The target is a TfoX/Sxy family protein from Planctomycetia, or possibly one domain of it. Its sequence is: MASPFVKYLLDMLSDLGDVRSRAMFGGYGIYHEGVMIGLIASGVFYLKVDDENRAAFEAEGSKPFTYRRKGKTKAVAMSYWEVPVDVLENREDLYQWARDAHAAAVRSKSKNRKRK

The site is formed largely by loops and strands, with a helix at one edge, and mixes hydrophobic side chains with arginines and lysines. The starting minibinder is 76 residues long: DLKEFKLLLKDMIKFLRKQPDVDKKNVDEFAKEIKKAAKKSGSADELFASLIAIYEKFGKKSLNLKEAINTFMASQ

Structure prediction before any mutation:
């Protein structure tokens, strides 16, 4: 059963069409048109970022989802960045940010297709 | 960063093997699938997608394994 936060996000993103969640790792992956555009970890929503949409996140002071391997001092950043609260609360802003994340995710998949 | 993600998954498998409530046979099978996916993947994104699929498959087989993986990921 999806958490209330997941239900909120799916409703807010409904104008995109074809948005789905999949439970994973105690959180959720968020998919649009079969492509993962974001994730929820520890109650925080992150969207896919590349060079094309990174500046918007940096301007809001958002940080990437990170992990630190036990015994290491450096955190390793992933390509998913925290969505600002004011964006999460504004349907039109969230729509545009999610569209930009989908574009970033598609570009990432295009770079990886050659191995098949 | 593919290299760093592979190291994370190695750490995950070590963690899973230490959990007394998780059947070692299930961990070994999970680890075998993870190693296969890691060899085939050319990017961290591709390996992450594979991890999600493997996680779903093994989560249906063992709730204790699923919960242990969740615990490891939350600790990162």
């Amino acid at each position: 059963m999806a958490s209330p936060f997941v239900k909120y996000l799916l409703d807010m993103l409904s104008d995109l069409g074809d948005v789905r969640s999949r439970a994973m790792f105690g959180g959720y992956g968020i998919y649009h048109e079969g492509v993962m555009i974001g994730l929820i970890a520890s109650g925080v929503f992150y969207l896919k970022v590349d060079d094309e949409n990174r500046a918007a996140f940096e301007a809001e002071g958002s940080k990437p989802f990170t992990y630190r391997r036990k015994g290491k001092t450096k955190a390793v950043a992933m390509s998913y960045w925290e969505v600002p609260v004011d964006v999460l609360e504004n349907r039109e802003d969230l729509y545009q940010w999610a569209r930009d994340a989908h574009a970033a995710a598609v570009r990432s998949k295009s770079k990886n297709r050659k191995r098949k | 960063d593919l290299k760093e993600f592979k190291l994370l998954l190695k750490d995950m498998i070590k963690f899973l093997r230490k959990q007394p409530d998780v059947d070692k046979k299930n961990v070994d099978e999970f680890a075998k699938e993870i190693k296969k996916a890691a060899k085939k993947s050319g990017s961290a994104d591709e390996l992450f997608a594979s991890l999600i699929a493997i996680y779903e498959k093994f989560g249906k087989k063992s709730l204790n394994l699923k919960e242990a993986i969740n615990t490891f990921m939350a600790s990162q």

All structures here are modelled, and every effect on binding is a computational judgment of the modelled interface, with nothing measured. Below, names such as F25 always mean target residues, while binder residues go by position. Each candidate is compared with its parent, the best design up to that point.

The first candidate changes E to D at position 56, K to R at position 66 and N to D at position 70. The glutamate forms a salt bridge with R22, the lysine has no steady partner, and the asparagine lies against F25 and G26, hydrogen bonding to their backbone. The result is a large predicted gain, and this becomes the parent. Position 56 keeps its salt bridge, the new arginine hydrogen bonds to the backbone of A23, and position 70 holds F25 but releases G26. Elsewhere, position 45 trades a salt bridge with K48 for a backbone hydrogen bond to S79. The arginine's reach or the added acid near a basic site may help, but neither is tested alone.

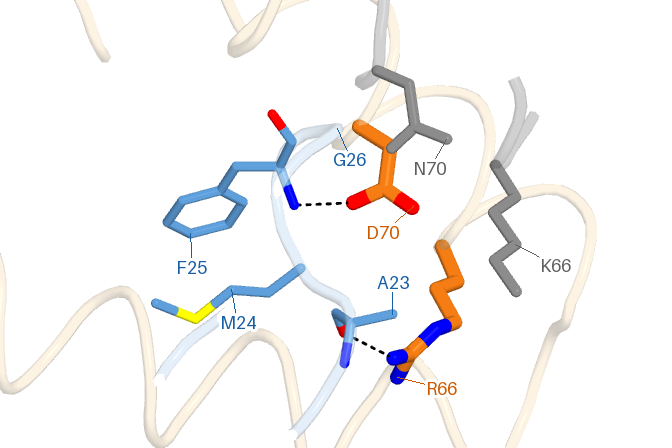
N to D at position 70 and K to R at position 66 near A23, M24, F25 and G26, with old side chains gray, new ones orange and the target blue. The close-ups each come from a single predicted structure, whose polar contacts are dashed; some don't hold up in repeat predictions, and the text doesn't count them.

Next come E to R at position 4, D to E at position 11 and Y to R at position 55. In the parent, these respectively touch K74, pair with R69 and rest on M24 and F25. Predicted affinity is much lower, and the binder has no reliable placement. Plausibly, one arginine is repelled by K74 while the other is a poor substitute for a ring on a hydrophobic surface.

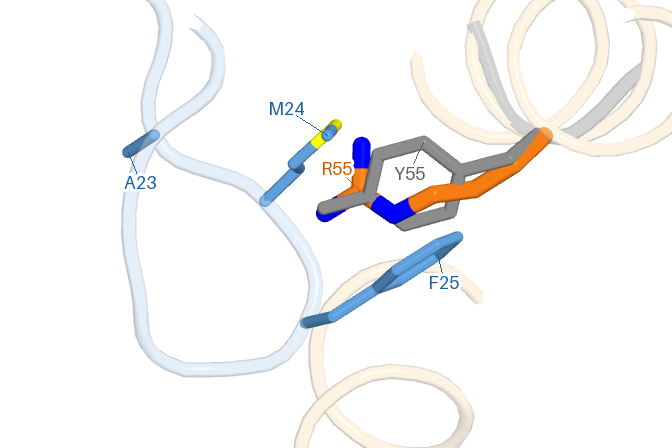
Y to R at position 55, overlaid on the parent's pose beside A23, M24 and F25.

Another candidate combines L to V at position 7, S to Y at position 41 and Q to M at position 76. The leucine leans on R69, the serine has no lasting contact, and the glutamine makes a backbone-to-backbone hydrogen bond with R68. The set is expected to reduce affinity sharply, leaving the complex uncertain. Valine may be too short to reach R69, though the contacts offer little explanation.

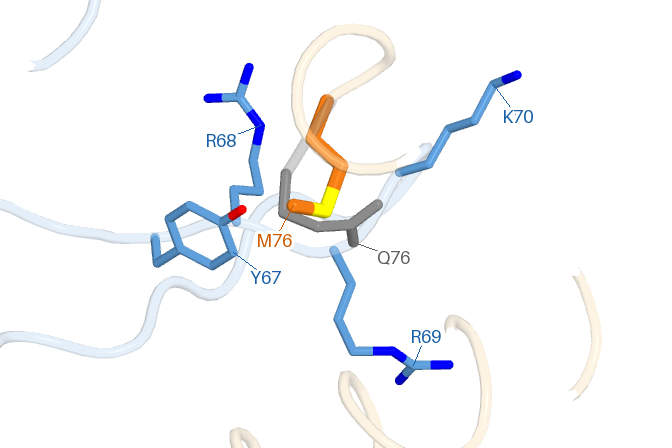
Q to M at position 76, with Y67, R68, R69 and K70.

E to W at position 4 is tried with D to K at position 70 and M to L at position 73. The original residues touch K74, the F25 backbone and ring, and both F25 and Y67, respectively. A large predicted loss follows, with no dependable binding geometry. Removing two acids and adding a lysine probably suits this basic site poorly.

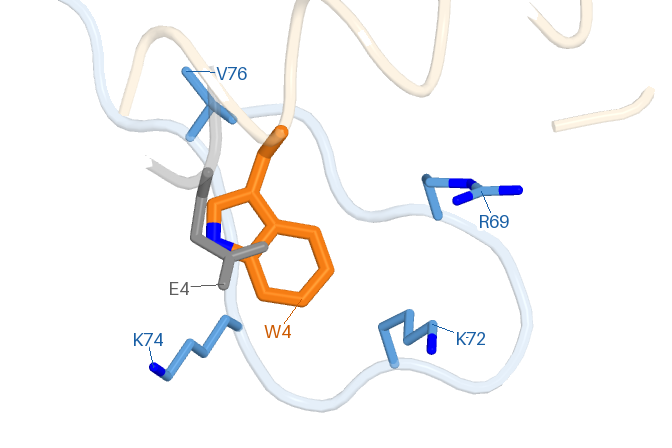
E to W at position 4, near R69, K72, K74 and V76.

Then come A to D at position 44, L to D at position 51 and D to P at position 70. The alanine grazes V76 and M78, while the other two contact F25. This is predicted to impair binding severely, and no clear arrangement emerges. Aspartates are likely costly in such greasy surroundings, and proline both lacks a hydrogen-bonding side chain and can distort a helix.

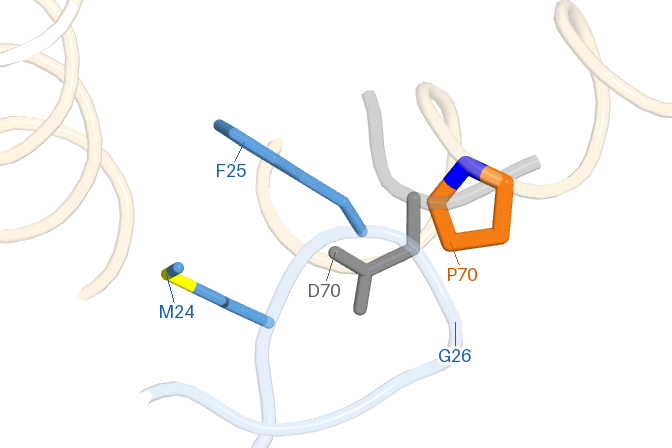
D to P at position 70, overlaid on the parent's pose by M24, F25 and G26.

The following candidate carries L to T at position 7, D to N at position 11 and Q to H at position 76. The first two contact R69, through packing and a salt bridge, and the third bonds to the backbone of R68. Predicted affinity falls steeply, and the docking is unresolved. Asparagine resembles aspartate in shape but has no charge, so a weaker hold on R69 is a reasonable guess.

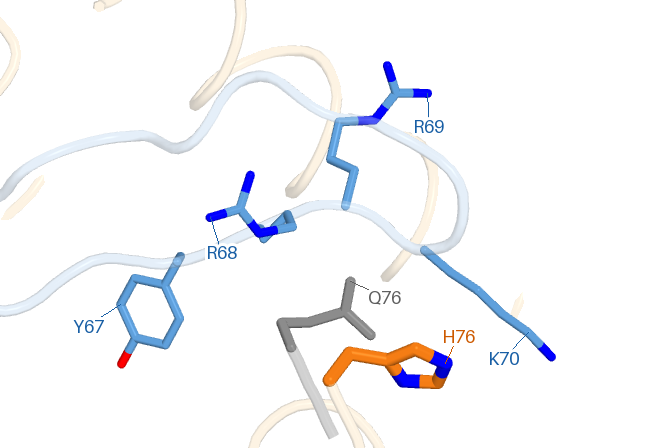
Q to H at position 76, placed on the parent's pose with Y67, R68, R69 and K70.

L to D at position 8 accompanies E to L at position 46 and Y to I at position 55. The leucine sits against Y67 and R69, the glutamate against N112, and the tyrosine against M24 and F25. The predicted loss is large, with no trustworthy model of the complex. Hydrophobic cover may shrink in two places, since aspartate is charged and isoleucine lacks tyrosine's broad face.

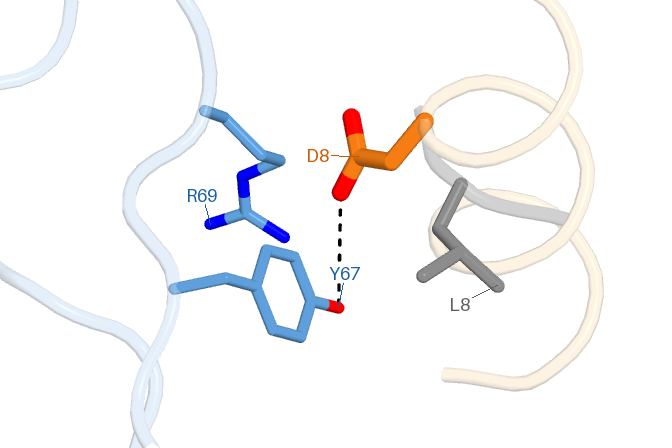
L to D at position 8, beside Y67 and R69.

E to R at position 4 returns, now with D to E at position 45 and F to L at position 48. Position 4 touches K74, the aspartate hydrogen bonds to S79, and the phenylalanine nestles among F25, L39, Y67, M78 and Y80. Binding is predicted to be far weaker, and the binder's location is uncertain. Leucine may underfill that hydrophobic cluster, and a longer acid may misalign with S79.

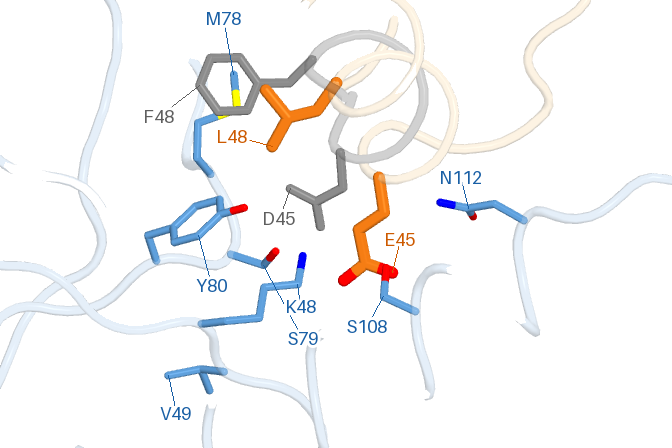
F to L at position 48 and D to E at position 45, overlaid on the parent's pose near K48, M78, S79, Y80 and N112.

The next substitutions are E to R at position 46, L to K at position 51 and D to L at position 70. The glutamate meets N112, the leucine rests on F25, and the aspartate bonds to the F25 backbone. They are expected to reduce affinity greatly, and yield no credible binding mode. Lysine would bring a charge against the ring, while leucine's side chain cannot hydrogen bond.

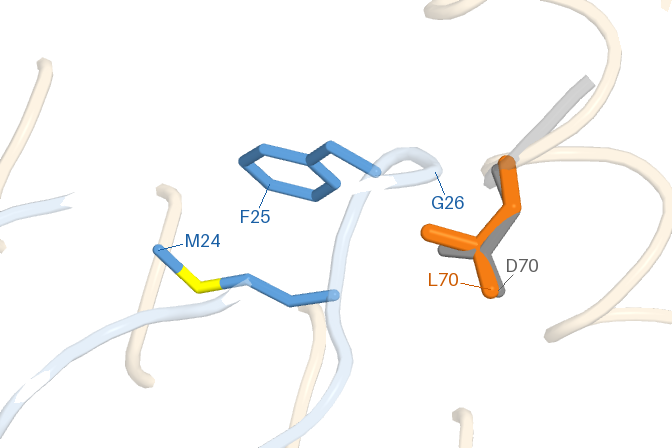
D to L at position 70, set on the parent's pose with M24, F25 and G26.

Aromatics arrive with A to W at position 44, R to W at position 66 and A to F at position 74. The first alanine brushes V76 and M78, the second brushes F25 and G26, and the arginine bonds to the A23 backbone. Predicted affinity is far lower, without a well-defined complex. The alanines may occupy gaps too narrow for rings.

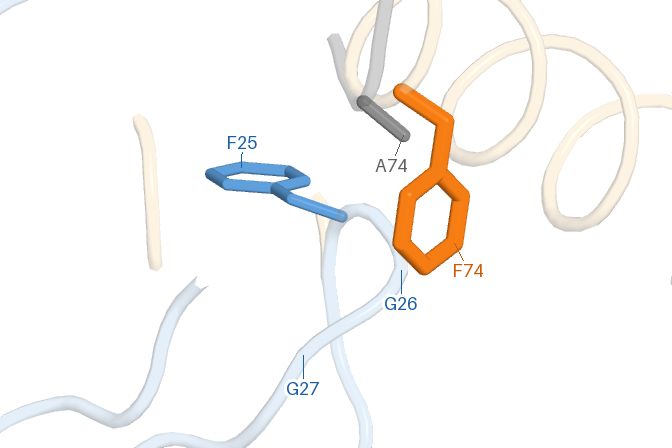
A to F at position 74, overlaid on the parent's pose next to F25, G26 and G27.

D to Y at position 45 joins F to W at position 48 and Q to D at position 76. These replace the partner of S79, the ring in the hydrophobic cluster and the residue bonded to the R68 backbone. The outcome is a heavy predicted loss, and the fit cannot be modelled reliably. Tryptophan may crowd the cluster, and tyrosine is unlikely to reproduce aspartate's short-range bonds.

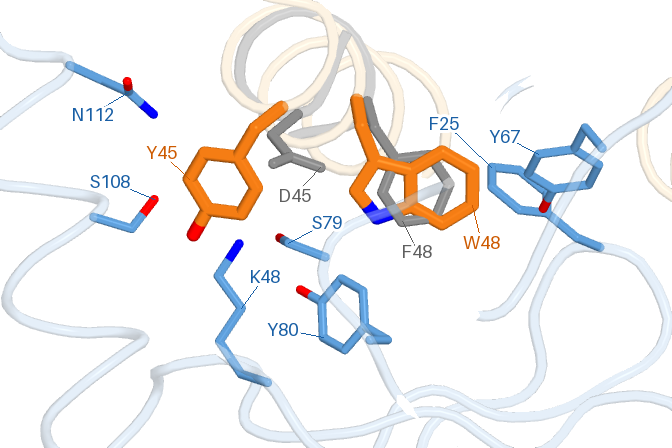
F to W at position 48 and D to Y at position 45, on the parent's pose among F25, K48, Y67, S79 and Y80.

Now take E to D at position 46, D to F at position 56 and M to G at position 73. The outgoing residues touch N112, pair with R22, and lie across F25 and Y67, respectively. This is predicted to impair binding substantially. The new aspartate hydrogen bonds to N112 and the phenylalanine packs against R22 and M24, but the salt bridge is gone. Glycine scarcely reaches F25, and position 48 also loses that ring. The new contacts apparently cannot make up for these losses.

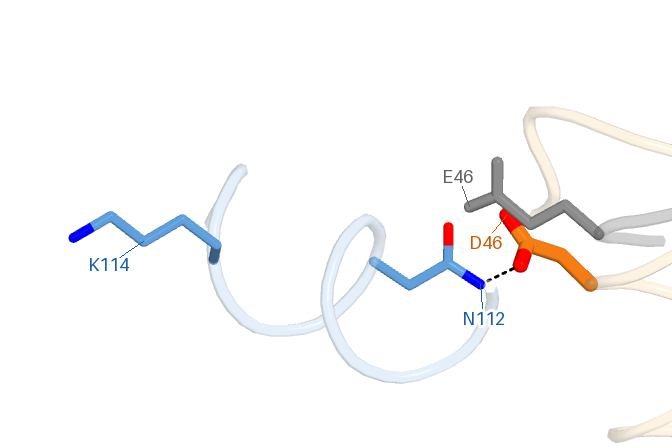
E to D at position 46, with N112 and K114.

Within the binder's third helix, a candidate changes A to D at position 49, I to V at position 52 and A to K at position 53. Neither alanine has a steady contact, and the isoleucine touches M24, F25 and M36. Predicted affinity is higher, making this the new parent. Valine keeps M24 and F25, while position 48 picks up M36, perhaps using the vacated space. The aspartate only skims Y80 and N112, the lysine sits near the like-charged K109, and position 66 loses its bond to A23. The contacts do not fully explain the gain.

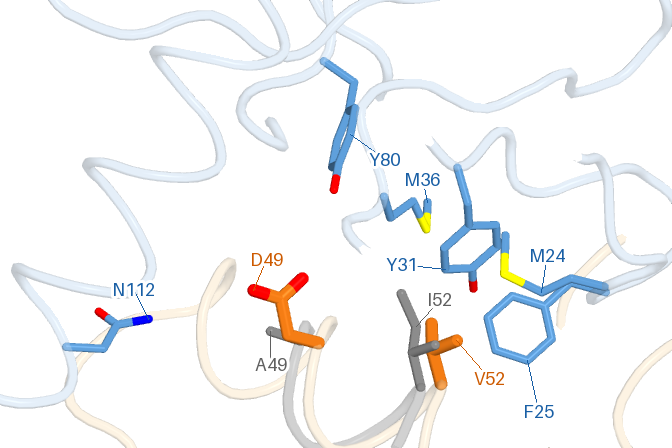
I to V at position 52 and A to D at position 49, near M24, F25, M36, Y80 and N112.

On this parent, L to K at position 51 is combined with D to A at position 56 and I to V at position 69. The leucine and isoleucine both contact F25, and the aspartate pairs with R22. A large predicted loss results, with the binder's orientation in doubt. Alanine cannot keep the salt bridge, and the other substitutions probably erode the hydrophobic shell around F25.

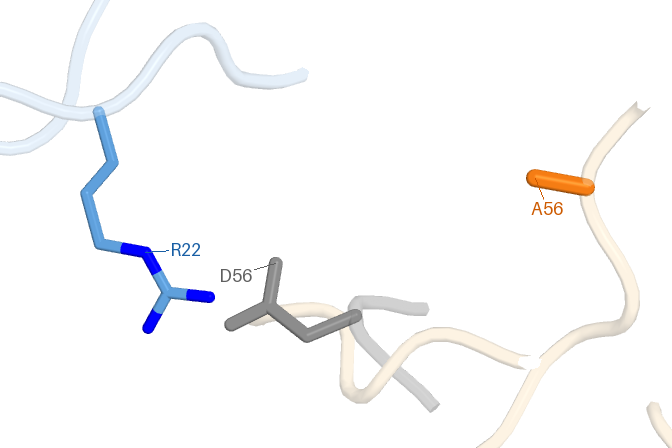
D to A at position 56, overlaid on the parent's pose opposite R22.

Another set is F to Y at position 48, D to M at position 70 and A to G at position 74. The phenylalanine fills the cluster that now includes M36, the aspartate bonds to the F25 backbone, and the alanine lightly touches F25. Affinity is expected to drop sharply, and no convincing complex forms. Possible causes include a buried hydroxyl, a missing hydrogen bond and a helix loosened by glycine.

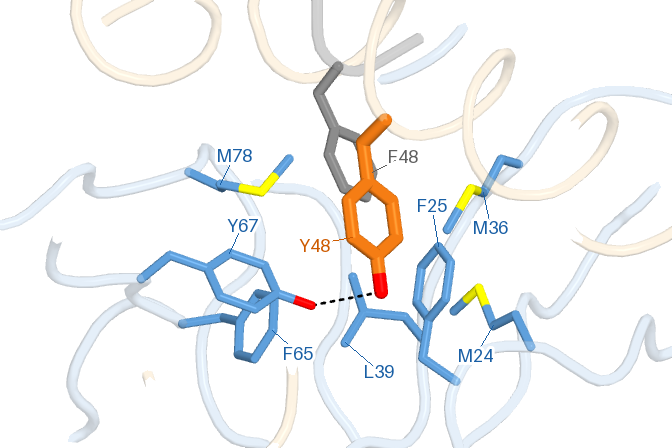
F to Y at position 48, surrounded by M24, F25, M36, L39, Y67 and M78.

F to V at position 5 comes with D to N at position 49 and Y to L at position 55. The phenylalanine spans Y67, V76 and M78, and the aspartate skims Y80 and N112. The tyrosine covers M24 and F25 and hydrogen bonds to the F25 backbone. Predicted affinity is much lower, and the placement is unreliable. Smaller aliphatic side chains likely cannot cover what the rings did.

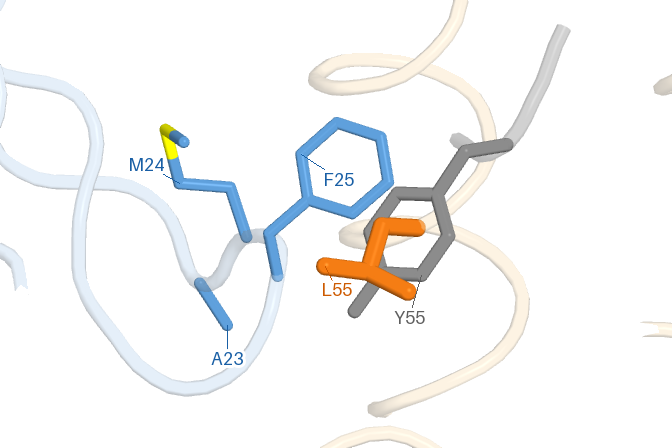
Y to L at position 55, beside A23, M24 and F25.

Consider also L to R at position 7, E to W at position 46 and Y to Q at position 55. The leucine contacts R69, the glutamate touches N112 and forms a salt bridge with R115, and the tyrosine holds M24 and F25. Together they are predicted to impair binding greatly. Arginine still meets R69, but now with a like charge. Tryptophan keeps N112 without the salt bridge, and glutamine touches F25 but loses M24 and the backbone bond. Those changes seem to outweigh new hydrogen bonds from position 49 to Y80 and position 66 to A23.

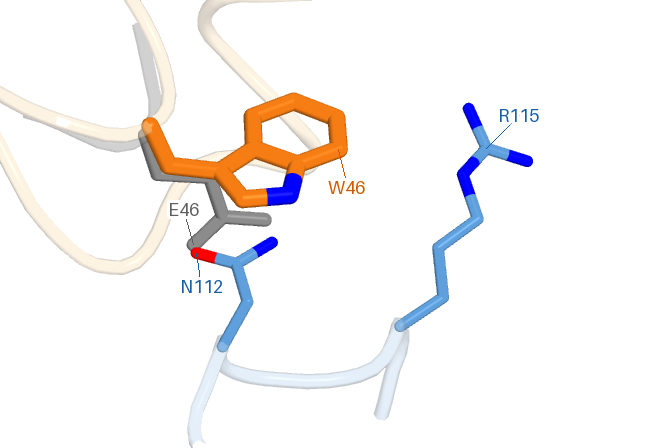
E to W at position 46, with N112 and R115.

The best design overall keeps the substitutions at positions 56, 66 and 70 and those at 49, 52 and 53. Its interface is modelled with confidence, and its predicted affinity is far higher than that of the starting design: DLKEFKLLLKDMIKFLRKQPDVDKKNVDEFAKEIKKAAKKSGSADELFDSLVKIYDKFGKKSLNLREAIDTFMASQ

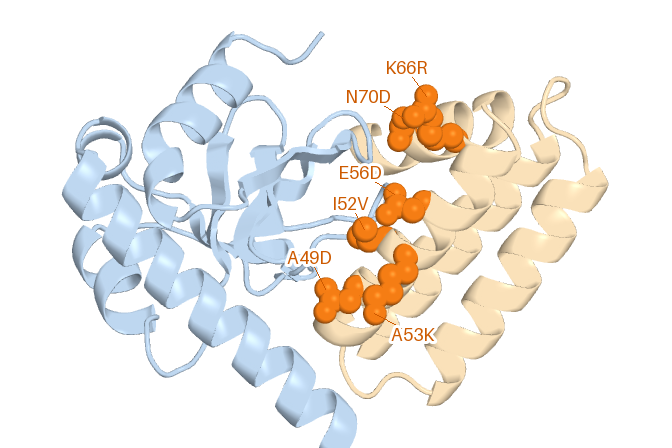
The final complex, with the target pale blue, the binder pale orange and side chains that differ from the start as orange spheres.

Since substitutions always came in groups, the lessons for single positions are inferences. The predictions favor a hydrophobic enclosure for the target's F25, built from phenylalanine at binder position 48, tyrosine at 55 and aliphatic side chains at 51, 52, 69 and 73. Phenylalanine at position 5 and leucines at 7 and 8 extend the packing toward Y67 and R69.

Around that core, they favor acids facing the target's arginines: positions 4 and 11 for R69, 56 for R22 and 46 for R115. Short aspartates at 45 and 70 supply hydrogen bonds to S79 and the F25 backbone. The predictions argue against charge at position 51, resizing the ring at 48, removing the ring at 55, adding bulk at 44 or 74, and giving up those salt bridges for extra packing.